Side-chain replacements in a minibinder against a cyanobacterial phosphopeptide-binding protein

Target sequence: MLNLDPFRLASSPPTLVGQNPLLSDLLLAECNYDLNEISAIIEPLLIAPNRCQRTGFYIQAITTQQMGFLATNLVNDQLADVAPISSNWLIGRSQGCAIRVQHRTVSRRHAVIGHYPLGFYIADLGSLNGTWVNHCRLEPAQRVLLEDGDLIQFGVMKVEFFLTIRKIALAYADETACQSF

Starting binder, 69 residues: QLEPSNTFRIFIPYSMLPPDDDDDDDDDNRVYLTSTLTFPKSASFEEVFEAVHRVLVVFFRARRRYRRR

Here is the predicted structure of the unmutated complex.
Amino acid sequence: MLNLDPFRLASSPPTLVGQNPLLSDLLLAECNYDLNEISAIIEPLLIAPNRCQRTGFYIQAITTQQMGFLATNLVNDQLADVAPISSNWLIGRSQGCAIRVQHRTVSRRHAVIGHYPLGFYIADLGSLNGTWVNHCRLEPAQRVLLEDGDLIQFGVMKVEFFLTIRKIALAYADETACQSF
Amino acid sequence: QLEPSNTFRIFIPYSMLPPDDDDDDDDDNRVYLTSTLTFPKSASFEEVFEAVHRVLVVFFRARRRYRRR
């Protein structure tokens, strides 16, 4: 008998983690993660659609200083569950872009969002129709620091950018020589 | 004609790949094995938490097995 009863996936019944607290405790001990830290990463990702009131498109970025997390509703439906992606999120029409935007005003390699410990930057890659932040056009290769609530435009596409800065405890991460990040 | 999706995607970088020898002159070109998780707009906190938590568990187990020294 499968445990895939549809109503057990409802909000009232607990999730897999909630139904198996010992499993969650074992995984957390092995991973050295705090449930509050994971919740702090996830919460902004779920709030972003409610904040996105102007355009309908958003990029939610979260930095933990060592890692950058991105979430977006700019999806084109086809990515593997695991993919090699550069630390710079390439935006454009081409297949190699992390954020593929299939619109004729968007260049094949249009712009890039890069991570640094205190946030994110954007740079235009010589796009035909330009990249704008808060109605100011970027010069080619100019790196502009992004702030929470910034309006980004690629060609005619307007996207709201949201930023959350989180500090996660790093005592265990130093065991793996943190310079790898 | 591009319309907002009823789904969203999370990129979770969890393992840095060795630099490609074809392009080894720029620190900004680091490549990560990145989990891409796609959810319906209506996904619950618990559904997203469970998926993210599973990725992080896999990430830390892989690092421990690969890099114990």

The site on the target combined exposed strand edges with a largely hydrophobic helical surface. The binder's first strand paired with the backbone of target Leu70 and Thr72, and its second with target Asp81, Ala83 and Ile85. Its helix lay across target Leu27, Cys31, Tyr33, Leu35, Ile38, Ile42 and Leu46.

All structures and binding effects described here were computed, and however plausible, none was measured. Each variant was built on and compared with the baseline, the best design up to that point. Replacements are always in the binder, and target residues are marked as such.

(1) Phe8Tyr + Val52Phe made predicted binding much weaker. Phe8, in the first strand, had rested on target Leu46 and Asn73, and Val52, in the helix, on target Ile42. The variant could not be placed on the target with confidence. An added hydroxyl or a bulky ring may have fitted poorly against these aliphatic residues, but the two effects were not separated.

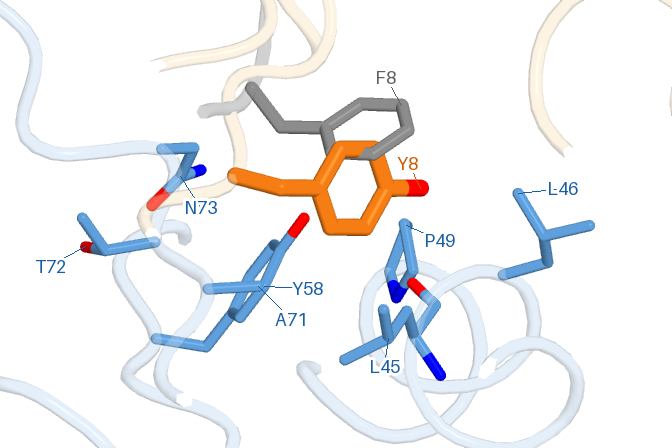
Phe8Tyr laid onto the earlier pose near target Leu45, Leu46 and Asn73, with the old side chain gray, the new one orange and target residues blue. Each close-up shows one of several predicted models, with close polar atoms joined by dashes; only those that persist from model to model count as bonds in the text.

(2) With Ile10Val, computed binding went down. Ile10, in the first strand, had packed against target Leu45, and the variant had no reliable pose. Valine is also hydrophobic and suits a strand but is one carbon shorter, suggesting that this contact needed the reach of isoleucine.

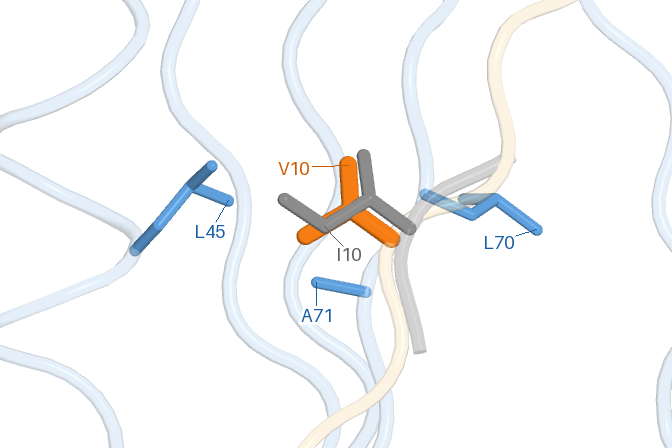
Ile10Val beside target Leu45, Leu70 and Ala71.

(3) Arg9Ile + Thr34Met scored far below the baseline. Both original residues had paired with the target through their backbones: Arg9, in the first strand, with target Thr72, and Thr34, in the second, with target Ala83. Arg9 had also leaned on target Val75 and Leu79, and Thr34 on target Ile85. No dependable pose emerged to show which replacement was responsible.

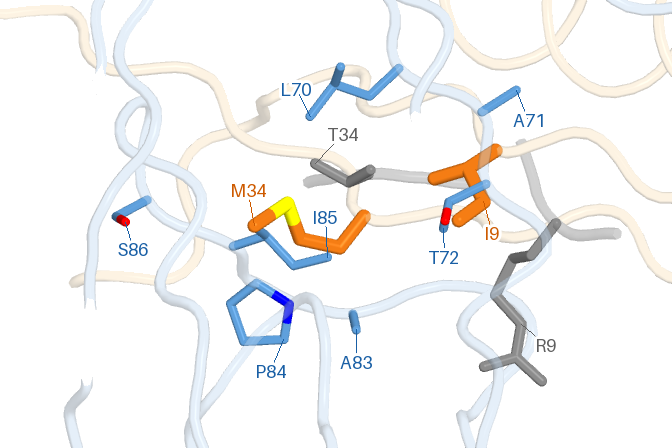
Arg9Ile + Thr34Met laid onto the earlier pose near target Thr72, Ala83 and Ile85.

(4) Arg9Trp + Val31Ser was expected to be a much weaker binder. It put a rigid ring in place of the flexible arginine and a small polar group in place of Val31, which had packed on target Pro84 from the second strand. Either crowding or lost hydrophobic contact could have contributed, but the placement was too uncertain to tell.

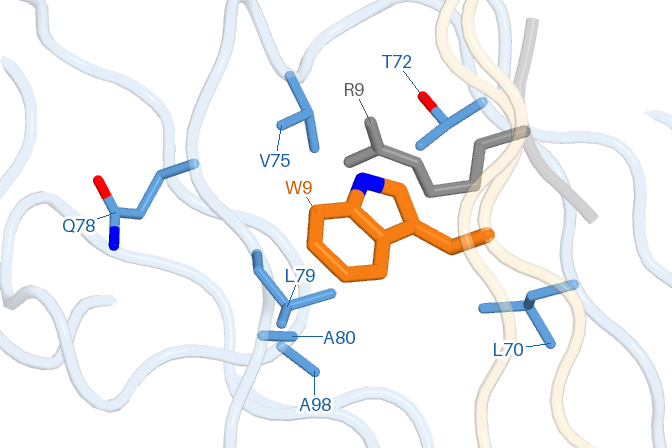
Arg9Trp near target Thr72, Val75 and Leu79.

(5) Arg9Trp + Tyr32Gln was inferior by the score. In a shifted pose, Trp9 kept the backbone bond to target Thr72 and the packing on target Val75 and Leu79, and also reached target Asn76. In the second strand, Tyr32 had paired with target Ile85 and touched target Ser87, whereas Gln32 only grazed target residues 83 to 85. Looser pairing there may have outweighed the added contact.

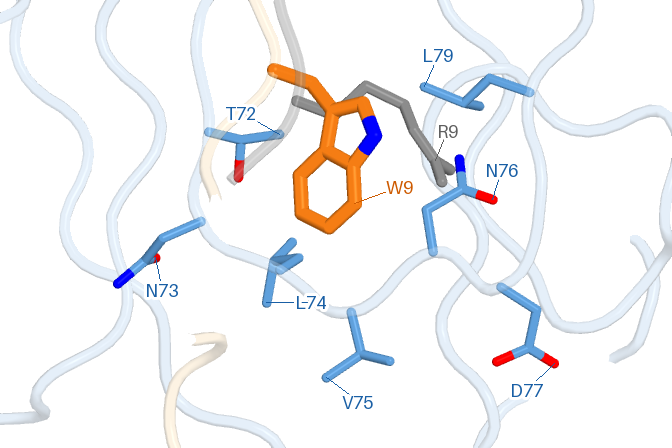
Arg9Trp beside target Thr72, Val75, Asn76 and Leu79.

(6) For Ile10His + Asp28Pro, computed binding fell sharply. Asp28, in a loop, had only brushed target Tyr121 and Arg143, while Ile10 had packed on target Leu45. The variant found no convincing pose. A polar ring at an aliphatic contact was the likelier cause, given the sensitivity seen in variant 2, although proline could also have constrained the loop.

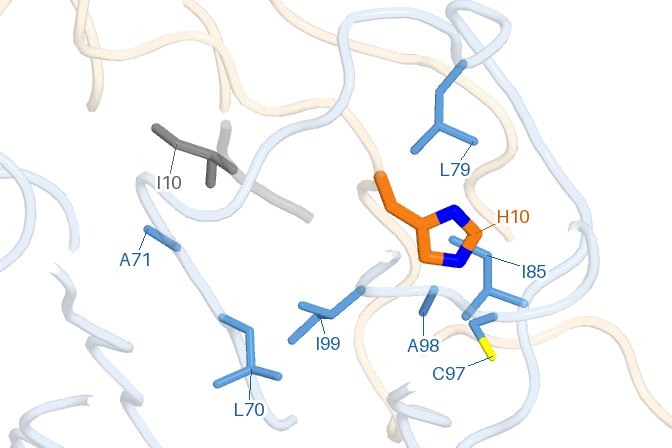
Ile10His laid onto the earlier pose near target Leu70, Ala71 and Ile99.

(7) Thr7Tyr strengthened predicted binding and became the baseline. At this position early in the first strand, both side chains made only glancing contact with target Asn73 and Val75. The pose shifted, bringing binder Phe60 onto target Leu28 and taking Arg9 off target Leu79. The gain belonged to this single replacement, though its own contacts did not explain it.

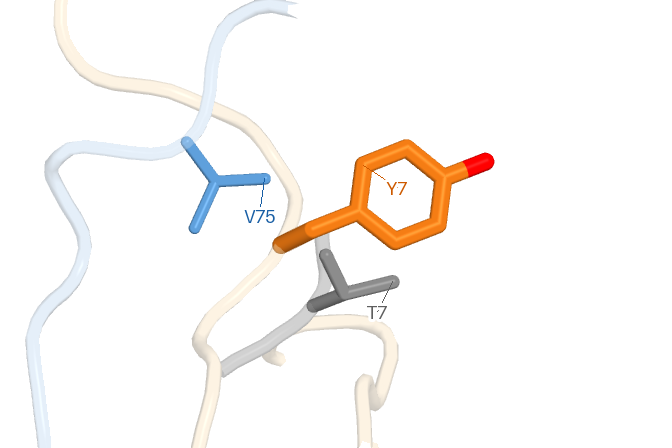
Thr7Tyr next to target Val75.

(8) Tyr7Val + Arg9Lys scored well below the new baseline. Val7, like tyrosine, hardly touched the target. Lys9 kept the contacts with target Thr72 and Val75 but lacked the hydrogen bond that Arg9 now made to the backbone of target Asp77. Binder Phe8 also left target Leu46. Keeping the positive charge was not enough, and removing the tyrosine may have undone its benefit.

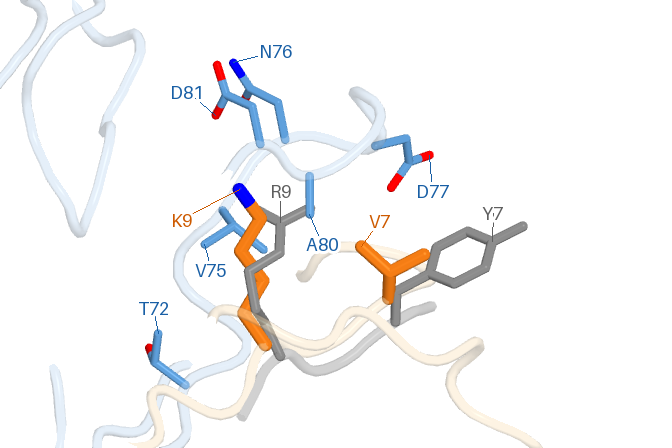
Tyr7Val + Arg9Lys near target Thr72, Val75 and Asp77.

(9) Computed binding went up with Thr34Tyr + Ser35Arg, and both were carried forward. In the second strand, Thr34 had by now only skimmed target Ile85, and Ser35 had no steady partner. Tyr34 packed on target Ile85 and Trp89 and hydrogen-bonded to the backbone of target Gly68, while Arg35 lay against target Val82. Binder Thr36 also regained its pairing with target Asp81. The longer side chains probably bridged space that the short ones had left empty.

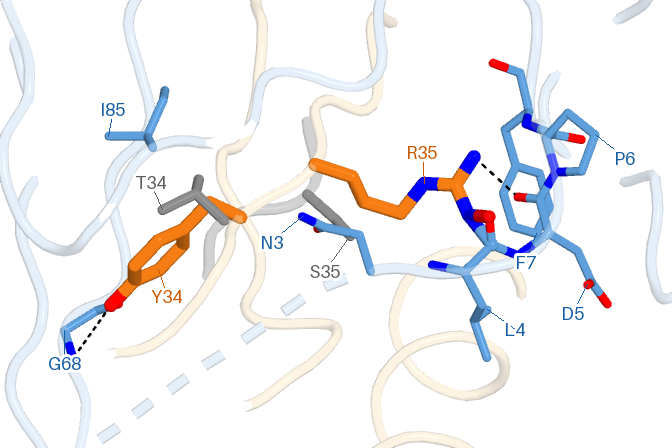
Thr34Tyr + Ser35Arg near target Gly68 and Ile85, with the old binder laid onto the new pose.

(10) Pro13Lys + Ser15Trp was superior by the score and became the baseline. Late in the first strand, Pro13 had rested on target Met67 and Phe69, and Ser15 had been free. Lys13 paired with the backbone of target Gly68, hydrogen-bonded to that of target Ser87 and packed on target Trp89. Trp15 paired with target Gln66 and covered target Met67, Gly68 and His115. Proline lacks a backbone NH, so removing it plausibly let the strand pairing extend, though neither replacement was tested alone.

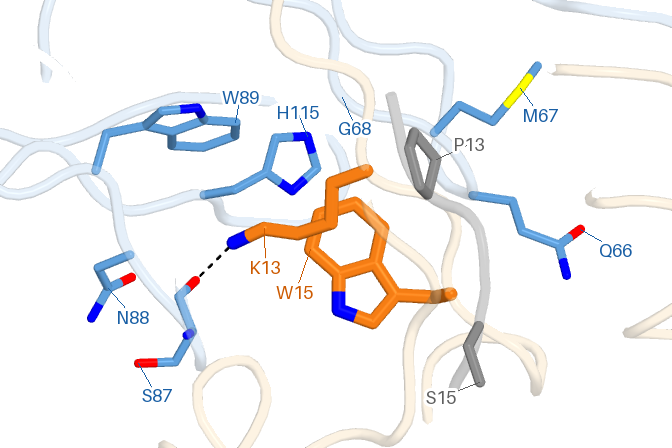
Pro13Lys + Ser15Trp among target Gln66, Gly68, Ser87, Trp89 and His115.

(11) Arg9Gln + Leu56Ile left predicted binding about the same and was not kept. Gln9 retained target Thr72 and Val75 but lost arginine's contact with target Val82 and its bond to the backbone of target Ala80. In the helix, Ile56 stayed on target Ile38 and traded target Tyr33 for Met67. A charge at position 9 thus appeared dispensable in this setting.

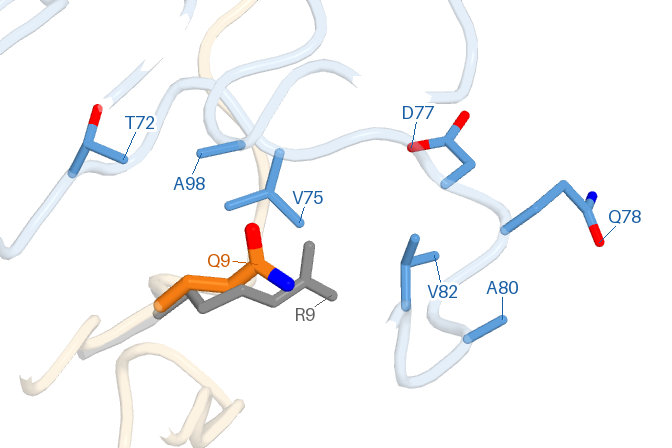
Arg9Gln near target Thr72, Val75, Ala80 and Val82.

(12) Asp27Phe + His53Lys scored level with the baseline, which was retained. Loop residue 27 touched target Pro117 in either form. In the helix, Lys53 kept histidine's packing on target Leu28 and Ile38 and added a salt bridge to target Asp25. Binder Tyr34 and Phe49, however, lost target Ile85 and Leu35, respectively, perhaps offsetting the new charge pair.

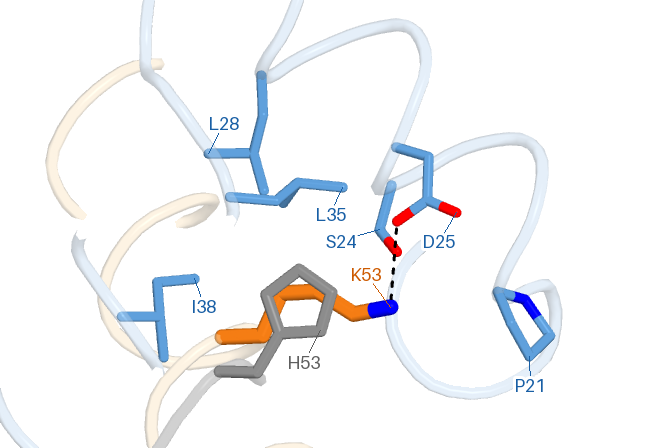
His53Lys beside target Asp25, Leu28 and Ile38.

(13) Trp15Ser + His53Lys was expected to be a stronger binder and was adopted. The restored Ser15 gave up tryptophan's packing but still paired with the backbone of target Gln66, so that pairing did not need the ring. Lys53 again bridged to target Asp25 and lay on target Leu28. In the shifted pose, binder Leu56 and Phe59 reached target Met67, and Val57 reached target Leu28. Since Lys53 had brought no net gain in variant 12, the salt bridge alone could not be credited.

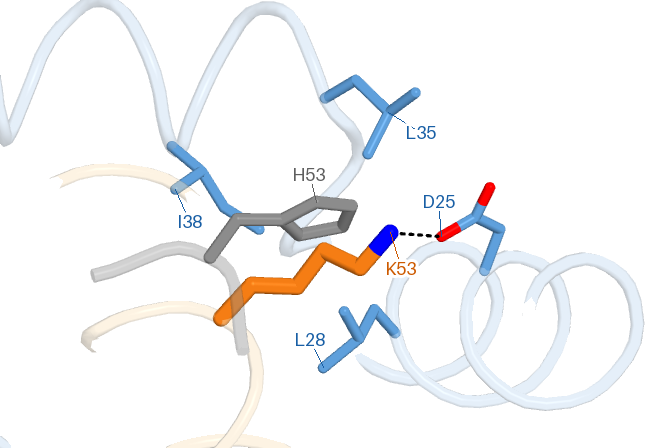
His53Lys with target Asp25, Leu28, Leu35 and Ile38.

(14) Predicted binding was weaker for Arg9Gln + Tyr34Thr. Gln9 kept target Thr72 and Val75 but lost arginine's bond to the backbone of target Asp81. Thr34 no longer packed on target Ile85 and scarcely reached target Ala83. Because Gln9 had been tolerated in variant 11, loss of the aromatic ring was the more probable cause.

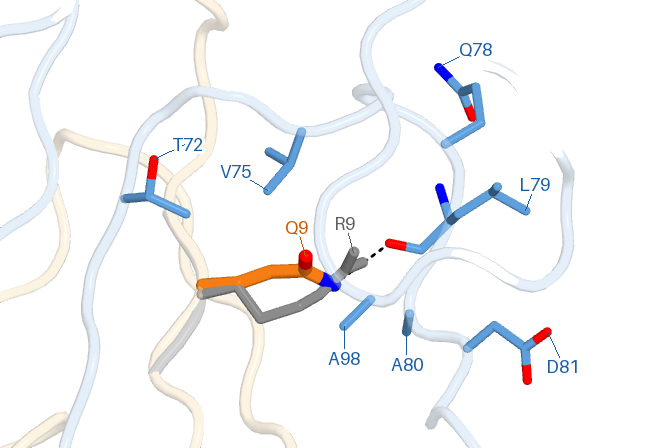
Arg9Gln near target Thr72, Val75 and Asp81.

(15) Asp27Phe + Val58Ser made no appreciable difference to computed binding and was set aside. Neither the loop position nor the helix position had a steady target contact, before or after. This probably explained why such large changes in polarity mattered so little.

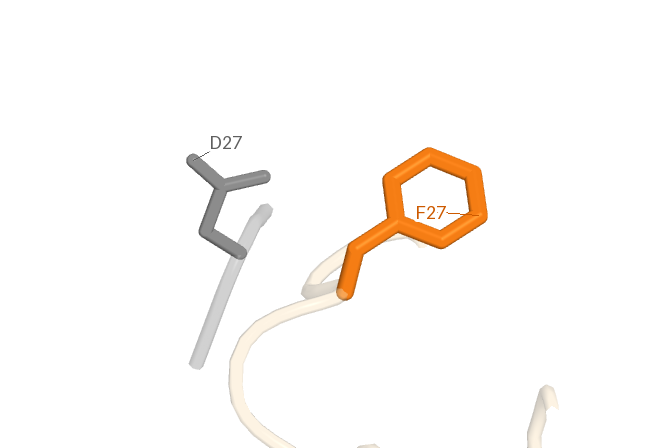
Asp27Phe, with no target residue close enough to be drawn.

(16) With Arg9Gln + Met16Phe, the score was essentially unchanged, as was the baseline. Gln9 again held target Thr72 and Val75 without the bond to target Asp81. At the end of the first strand, Met16 had been free and Phe16 only brushed target Gln66, apparently too distant to bury its ring. The result supported the view that Gln9 cost little.

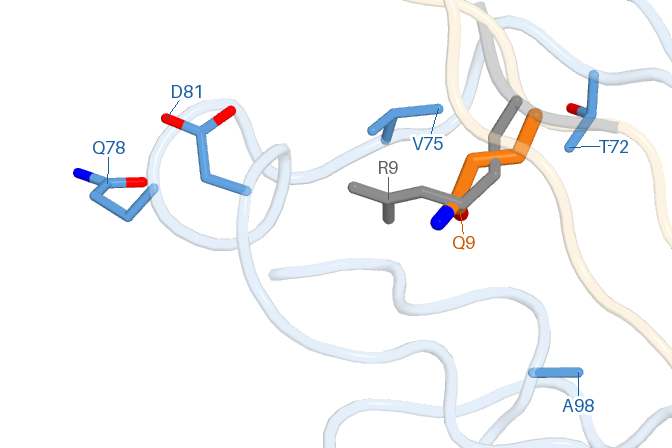
Arg9Gln beside target Thr72, Val75, Gln78 and Asp81.

(17) Pro40Lys + Leu56Ile neither raised nor lowered predicted binding appreciably and was not adopted. Position 40, in the second strand, stayed clear of the target. Ile56 kept leucine's contacts with target Tyr33, Ile38 and Met67 and added target Leu28. As in variant 11, this hydrophobic patch seemed to accept either isomer.

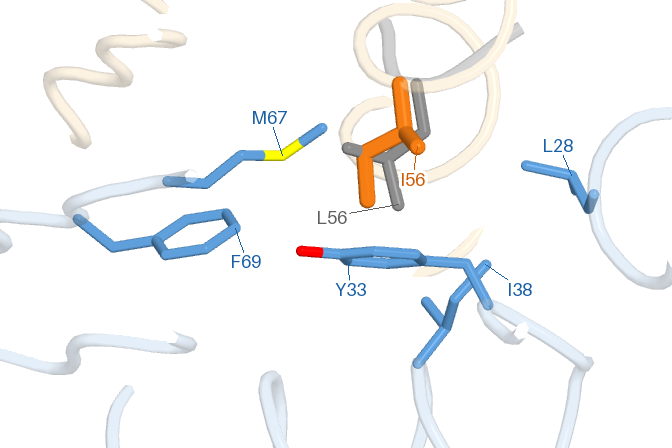
Leu56Ile among target Leu28, Tyr33, Ile38 and Met67.

(18) Ile12Met + Arg35Thr scored below the baseline. Met12, in the first strand, packed on target Phe69 as isoleucine had. Arg35 no longer had a steady partner, and Thr35 barely reached target Asp5. Binder Phe60 lost target Leu27 and Met67 as the pose moved. The contacts at the replaced positions offered little explanation, although flexible methionine may have supported the strand less well than branched isoleucine.

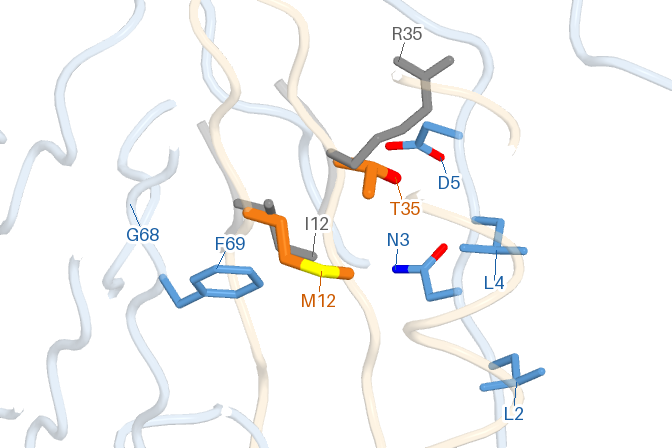
Ile12Met + Arg35Thr near target Asp5, Gly68 and Phe69.

The best design overall was variant 13, carrying Thr7Tyr + Pro13Lys + Thr34Tyr + Ser35Arg + His53Lys relative to the start. Its predicted binding was much stronger than that of the starting binder, and its interface was modelled with confidence.

Final sequence: QLEPSNYFRIFIKYSMLPPDDDDDDDDDNRVYLYRTLTFPKSASFEEVFEAVKRVLVVFFRARRRYRRR

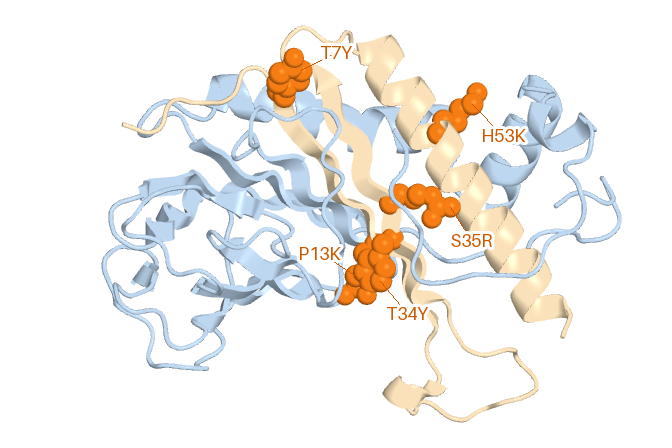
The final complex, with the target pale blue, the binder pale orange and the side chains that differ from the start as orange spheres.

The predictions favored a binder whose first strand paired with target Thr72, Leu70, Gly68 and Gln66 through positions 9, 11, 13 and 15, with lysine in place of proline at 13. Hydrophobic side chains anchored this strand: Phe8 on target Leu46, Ile10 on target Leu45, Phe11 on target Leu70, Trp89 and Ile99, and Ile12 on target Phe69. Tyrosine was preferred at 7, where it finally lay on target Leu79, and probably at 34, against target Ile85. Position 9 accepted arginine or glutamine, and serine sufficed at 15.

On the helix, the favored design presented Phe45, Val48, Phe49, Val52, Leu56, Val57 and Phe60 to the target's hydrophobic surface, with Lys53 opposite target Asp25. Most of these were never varied, so their roles rested on modelled contacts alone.

The predictions argued most directly against shortening Ile10. From paired replacements, they also cautioned against a polar ring at 10, extra bulk at 8 or 52, isoleucine, tryptophan or lysine at 9, and disturbing the second strand at 31 and 32. Replacements at positions with little target contact, such as 16, 27, 40 and 58, brought no predicted gain.